Student: The target is a WD repeat-containing protein from Cyanophyceae: MTSLSDSQDSTVSTALATKRLARAMMLTAGEFSLTLACCNSVTSQQQIVNLLRESSSADIKEILLPSSAETLYTTITTLLGDAQPEALIVRGLESVEGINQLIISTNLMRNEFRKNFNFPLVLWVNDEILCKLVWLAPDLKDWAASTIRFDAPNNVLIDQAPLSA

The starting design is an 89-residue minibinder: DRLFRRFDRMSMEEFALLARNWTAFVEEMITGSSEDQEGDAAARAAMRPYGYDPDDLGDVRAFFRAMNRALQYFAENTDSEEFLRLLRQ

Co-folded model of the target and the binder:
Amino acid sequence: MTSLSDSQDSTVSTALATKRLARAMMLTAGEFSLTLACCNSVTSQQQIVNLLRESSSADIKEILLPSSAETLYTTITTLLGDAQPEALIVRGLESVEGINQLIISTNLMRNEFRKNFNFPLVLWVNDEILCKLVWLAPDLKDWAASTIRFDAPNNVLIDQAPLSA
Amino acid sequence: DRLFRRFDRMSMEEFALLARNWTAFVEEMITGSSEDQEGDAAARAAMRPYGYDPDDLGDVRAFFRAMNRALQYFAENTDSEEFLRLLRQ
Repeated sequence: MTSLSDSQDSTVSTALATKRLARAMMLTAGEFSLTLACCNSVTSQQQIVNLLRESSSADIKEILLPSSAETLYTTITTLLGDAQPEALIVRGLESVEGINQLIISTNLMRNEFRKNFNFPLVLWVNDEILCKLVWLAPDLKDWAASTIRFDAPNNVLIDQAPLSA
Repeated sequence: DRLFRRFDRMSMEEFALLARNWTAFVEEMITGSSEDQEGDAAARAAMRPYGYDPDDLGDVRAFFRAMNRALQYFAENTDSEEFLRLLRQ
């Protein structure tokens, strides 16, 4: 849900948003869920993940996508190997060279997540990627239990993207 | 959907090309700059014979819905790995 950048919370407290993210992960422990964490600063992403690990006893695995990633599900399973985390944070979407095709394929393969993952999945996005999800992966976008913003939105088109419902 | 029925009559290869061109159009719309200017132009040209104005947001949204439905149709009703490979070309 885009903020009404216009009249409400155009800036979100990092501490509050981090608590909301931790709660989203906790509420779906033991089952697959999708949460979108929107932050346009890569440096801030790192700091927030560190805060999240400090506030949680859960086994949180972090994956940084290679720029060559072609499909999200397969890349994640390759990088996880035999690991069975209690939550997974995926970063690096902004660096993927074929991001549009990756987003489309993720939407088409979305059922693989529900079939094979039993932990919450957090995708780290920026405003551009969030907008691309609306247009190129609407079914996956509809699965997001929440979209948690860590900074103010910076694009008018994103505010007017189609309502996912 | 009239538009979807035209898409599902295409070969997997024909539709994958259209879908790739559509992603270039979406990139241009979101960022104001697409690395695939030929694909963006081709997507815009493909909308017009169906009566969709690529400068009208309502028409773009209608075309988008048909594209999304057709993408799912091809992924479910053809060799999905080959279809995904074609989309990445």

What does the site look like?

Tutor: It is mostly helical. The target offers nonpolar surface at Ile104, Leu108 and Met109, and again at Trp135, Leu136 and Pro138, alongside charged residues such as Glu70, Arg110, Glu128 and Lys132. The binder meets it with helices 2, 4 and 5. All structures and binding effects here are computed rather than measured, so they may be mistaken.

Student: The first round swaps the binder's glutamine 72 to isoleucine, in helix 4. What happens?

Tutor: Predicted binding is essentially unchanged, so the starting design stays. Gln72 hydrogen-bonds to the target's Arg110, whereas isoleucine only grazes its Leu108 and Asp139. That hydrogen bond seems dispensable.

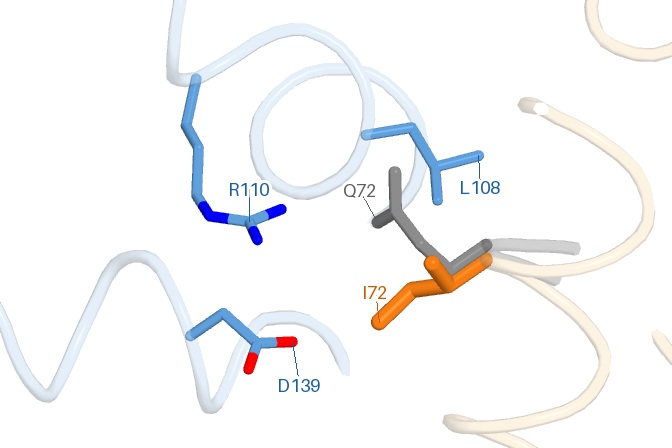
Glutamine 72 to isoleucine, with the old side chain gray, the new one orange, and target residues Leu108, Arg110 and Asp139 blue. In every panel, a dashed line is a polar contact in that particular model; some don't hold up in repeat predictions, and the text doesn't count them.

Student: And asparagine 68 to glutamine, in the same helix?

Tutor: That is expected to hurt. Glutamine keeps the contact with the target's Pro138 and adds hydrogen bonds to its Asn107 and Trp135 backbone, so the contacts don't explain the loss.

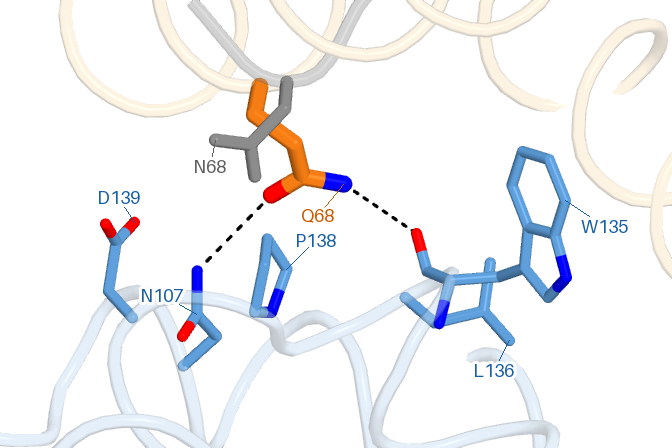
Asparagine 68 to glutamine, with the target's Asn107, Trp135 and Pro138.

Student: What about asparagine 68 to methionine?

Tutor: Predicted binding is greatly reduced. Methionine also rests on the target's Pro138. Elsewhere, binder Arg61 trades target Trp135 for Leu163, and binder Phe64 picks up target Leu136. Both replacements are longer than asparagine, which suggests that extra length fits poorly here.

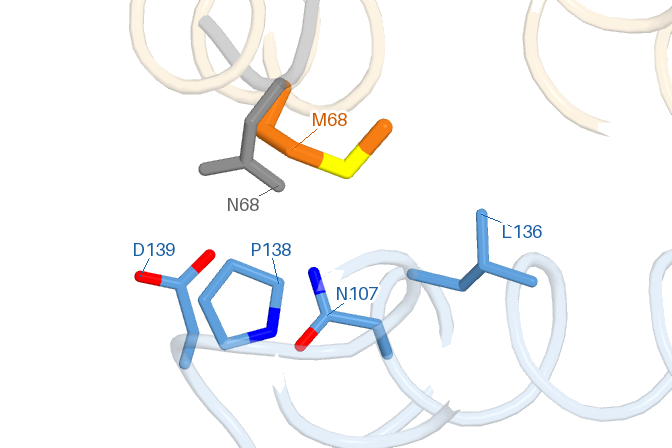
Asparagine 68 to methionine, beside the target's Asn107, Leu136, Pro138 and Asp139.

Student: How does glutamine 72 to threonine fare?

Tutor: It brings a large predicted loss. The hydrogen bond moves from the target's Arg110 to its Asp139. Binder Phe83 gains contact with target Leu108, but binder Arg61 and Leu71 lose their hold on target Trp135 and Ile104, respectively. Since isoleucine gives up Arg110 harmlessly, these wider shifts are the likelier cause.

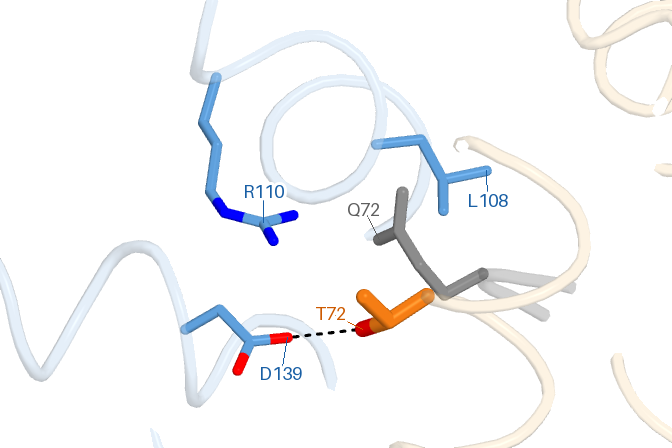
Glutamine 72 to threonine, with the target's Leu108, Arg110 and Asp139.

Student: In helix 5, what does leucine 87 to valine do?

Tutor: It is far inferior by the score. Leu87 only brushes the target's Gln101, Ile104 and Leu108, yet with the smaller valine no reliable bound arrangement emerges.

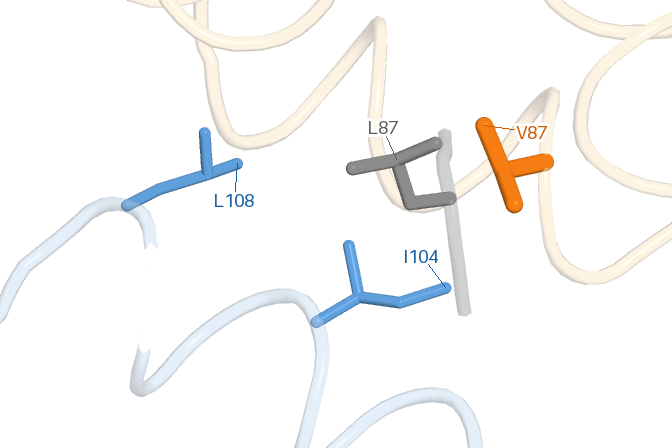
Leucine 87 to valine, near the target's Ile104 and Leu108.

Student: And leucine 87 to phenylalanine?

Tutor: This too is expected to hurt badly, and the binder cannot be placed with confidence. Leucine's light target contacts explain neither result. With both a smaller and a bulkier residue disfavored, its shape may matter to the binder's own packing.

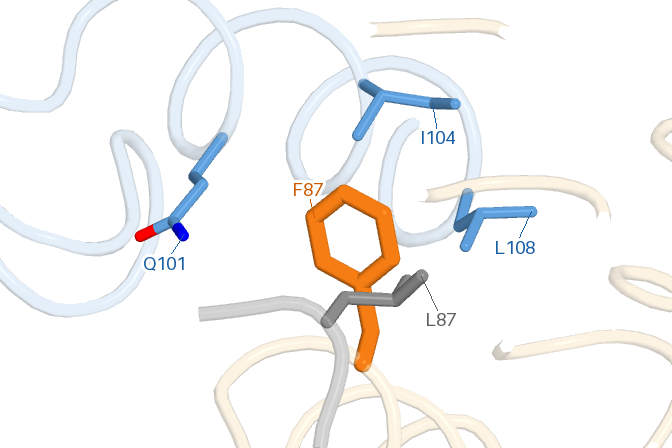
Leucine 87 to phenylalanine, near the target's Gln101, Ile104 and Leu108.

Student: What comes of alanine 75 to glutamate, in helix 4?

Tutor: Predicted binding is sharply reduced. Alanine sits against the target's Leu108, while the glutamate variant has no dependable placement. Burying a charge against that nonpolar surface is probably costly.

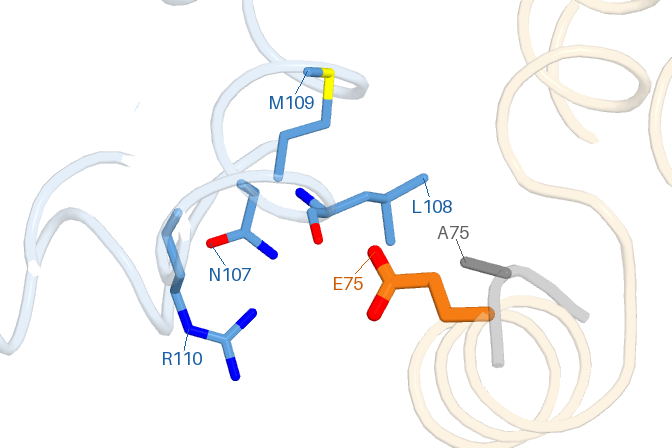
Alanine 75 to glutamate, laid onto the earlier design's pose, with the target's Asn107, Leu108, Met109 and Arg110.

Student: How about leucine 57 to aspartate, also in helix 4?

Tutor: That is a predicted gain, and it becomes the best design so far. Leucine lies against the target's Trp135, whereas aspartate makes no lasting target contact. The binder's Trp22 and Ile30 now meet Trp135, and its Arg61 lets go. The benefit may come from this repacking around the ring.

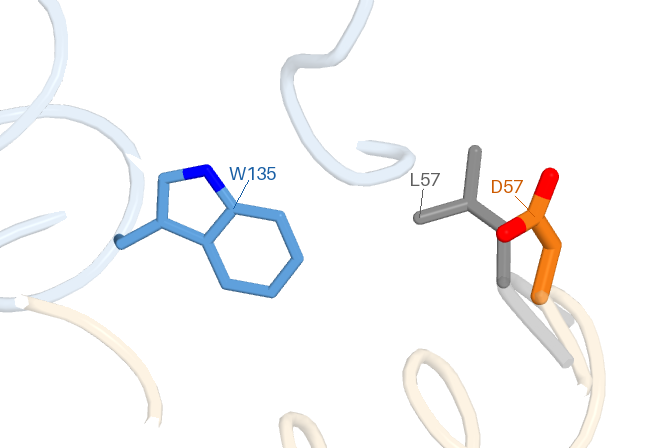
Leucine 57 to aspartate, with the target's Trp135.

Student: With Asp57 carried forward, what does alanine 75 to tyrosine do?

Tutor: Predicted binding is improved, and the swap is kept. Tyrosine extends alanine's contact with target Leu108 to Met109, while binder Asn68 gains a hydrogen bond to target Asn107. The broad ring plausibly covers more of the nonpolar patch than a methyl group can.

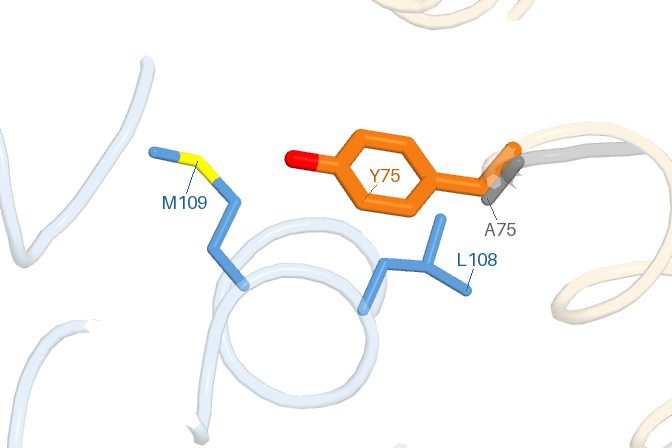
Alanine 75 to tyrosine, beside the target's Leu108 and Met109.

Student: What about phenylalanine 83 to lysine, in helix 5?

Tutor: Against the best design so far, it is a large predicted loss. Phe83 just skims the target's Leu108, but with lysine the bound arrangement becomes uncertain. Perhaps the ring supports the binder's nonpolar core in a way a charged chain cannot.

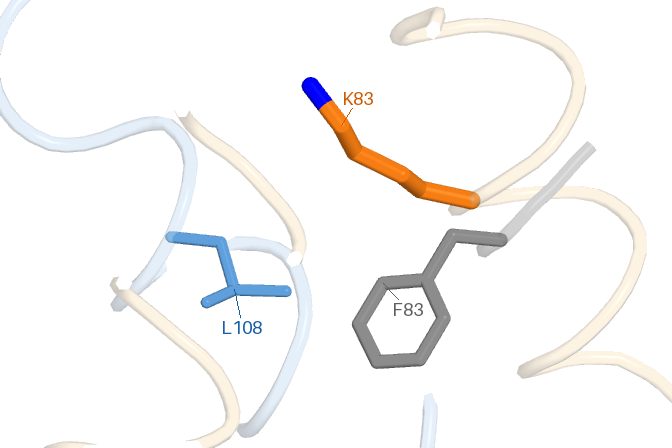
Phenylalanine 83 to lysine, near the target's Leu108.

Student: And threonine 31 to serine, in helix 2?

Tutor: Serine is inferior by the score. Threonine leans on the target's Glu128, while serine has no consistent partner. Both carry a hydroxyl, so threonine's methyl group probably supplies useful packing.

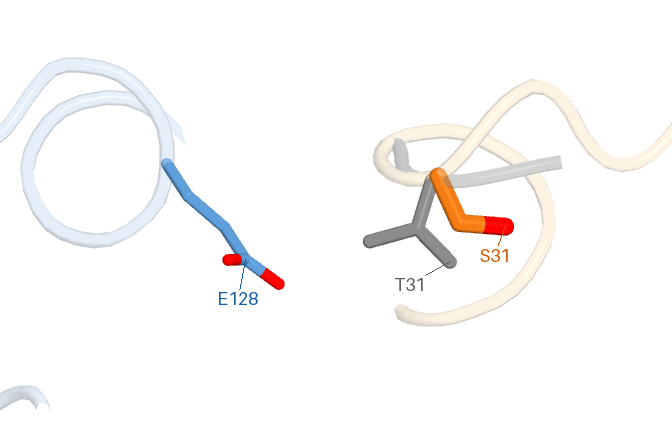
Threonine 31 to serine, with the target's Glu128.

Student: How does the round with leucine 71 to valine, in helix 4, turn out?

Tutor: Predicted binding is much reduced. Leucine reaches the target's Ile104, but valine meets its Leu108 instead. Binder Phe64 also loses target Pro138, and binder Asn68 loses hydrogen bonds to target Asn107 and Asp139. The shorter side chain seems to change how the helix sits.

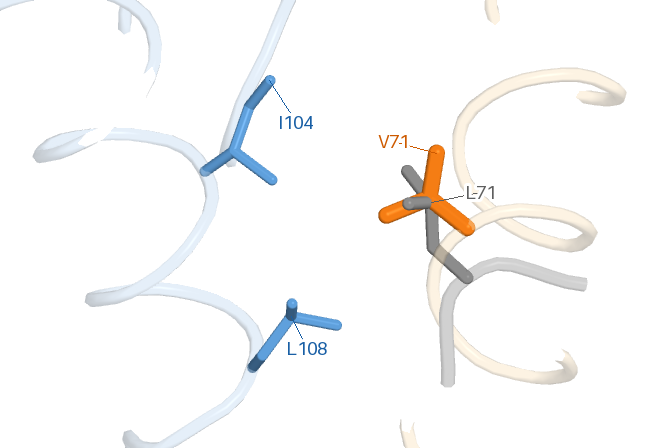
Leucine 71 to valine, with the target's Ile104 and Leu108.

Student: What follows from swapping tyrosine 75 to arginine?

Tutor: It is expected to hurt greatly, so Tyr75 stays. Tyrosine covers the target's Leu108 and Met109, whereas arginine yields no trustworthy complex. Together with glutamate, this suggests that the patch disfavors either charge.

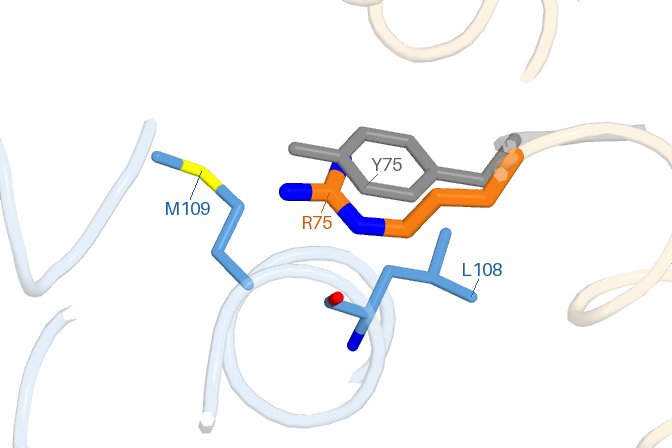
Tyrosine 75 to arginine, laid onto the earlier design's pose, with the target's Leu108 and Met109.

Student: And phenylalanine 64 to asparagine, in helix 4?

Tutor: This is expected to help, and it joins Asp57 and Tyr75 in the best design so far. Phenylalanine presses against the target's Trp135 and Pro138. Asparagine still touches Trp135 and also hydrogen-bonds to its backbone. Binder Asn68 bonds to that backbone too, giving up target Asn107 and Asp139. A small amide may suit this spot because it can satisfy a polar backbone group.

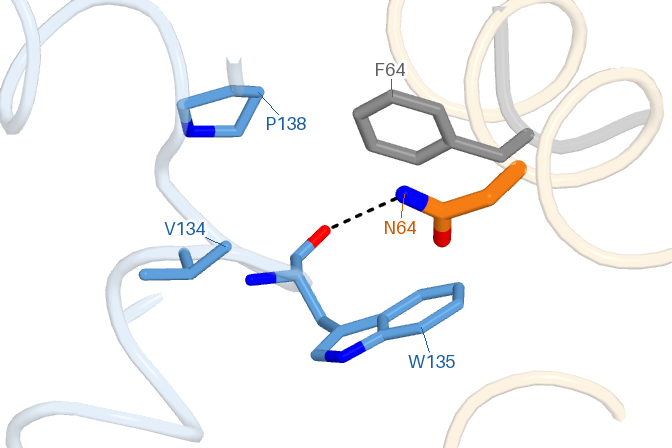
Phenylalanine 64 to asparagine, beside the target's Val134, Trp135 and Pro138.

Student: What does leucine 84 to phenylalanine do in helix 5?

Tutor: Predicted binding is about level, so leucine stays. It contacts the target's Ser105, and phenylalanine adds target Thr71 and Met109. Touching more residues brings no evident benefit here.

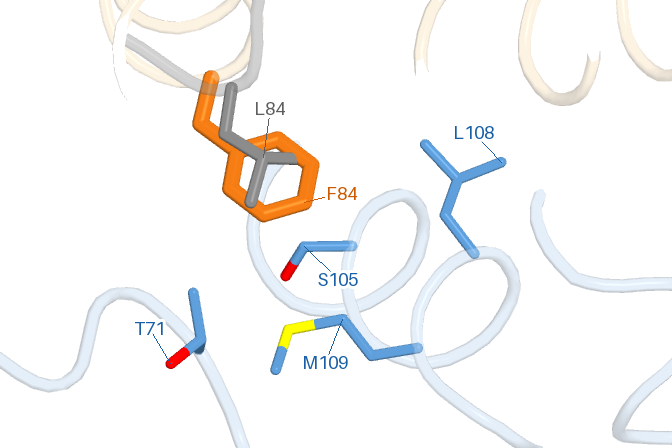
Leucine 84 to phenylalanine, with the target's Thr71, Ser105, Leu108 and Met109.

Student: Which design is best overall?

Tutor: The one combining leucine 57 to aspartate, alanine 75 to tyrosine and phenylalanine 64 to asparagine. It is far superior to the start by the score, and its interface is modelled with confidence: DRLFRRFDRMSMEEFALLARNWTAFVEEMITGSSEDQEGDAAARAAMRPYGYDPDDDGDVRAFNRAMNRALQYFYENTDSEEFLRLLRQ

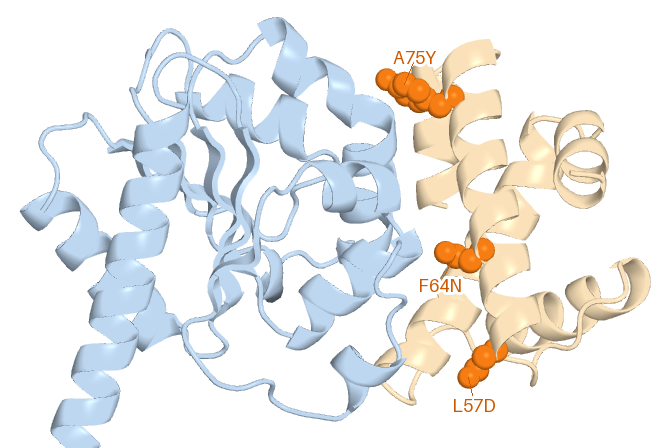
The whole final complex, with the target pale blue, the binder pale orange, and the changed side chains Asp57, Asn64 and Tyr75 as orange spheres.

Student: So what does this target want from a binder?

Tutor: The predictions favor covering the target's Ile104, Leu108 and Met109 with leucine at binder position 71 and an aromatic tyrosine at 75. Around the target's Trp135, they favor packing from binder Val26, Met29, Val60 and Arg61, with asparagines at 64 and 68 bonding to its backbone. Aspartate is preferred over leucine at 57, and threonine over serine at 31. Binder Glu27 and Arg88 form modelled salt bridges to target Lys132 and Glu70, though no swap tests those bridges or positions 26, 29, 60 and 61.

In the binder, the predictions argue against charge at 75, lysine at 83, longer side chains at 68, valine at 71 and threonine at 72. They also favor keeping Phe83 and Leu87, however little of the target those residues touch.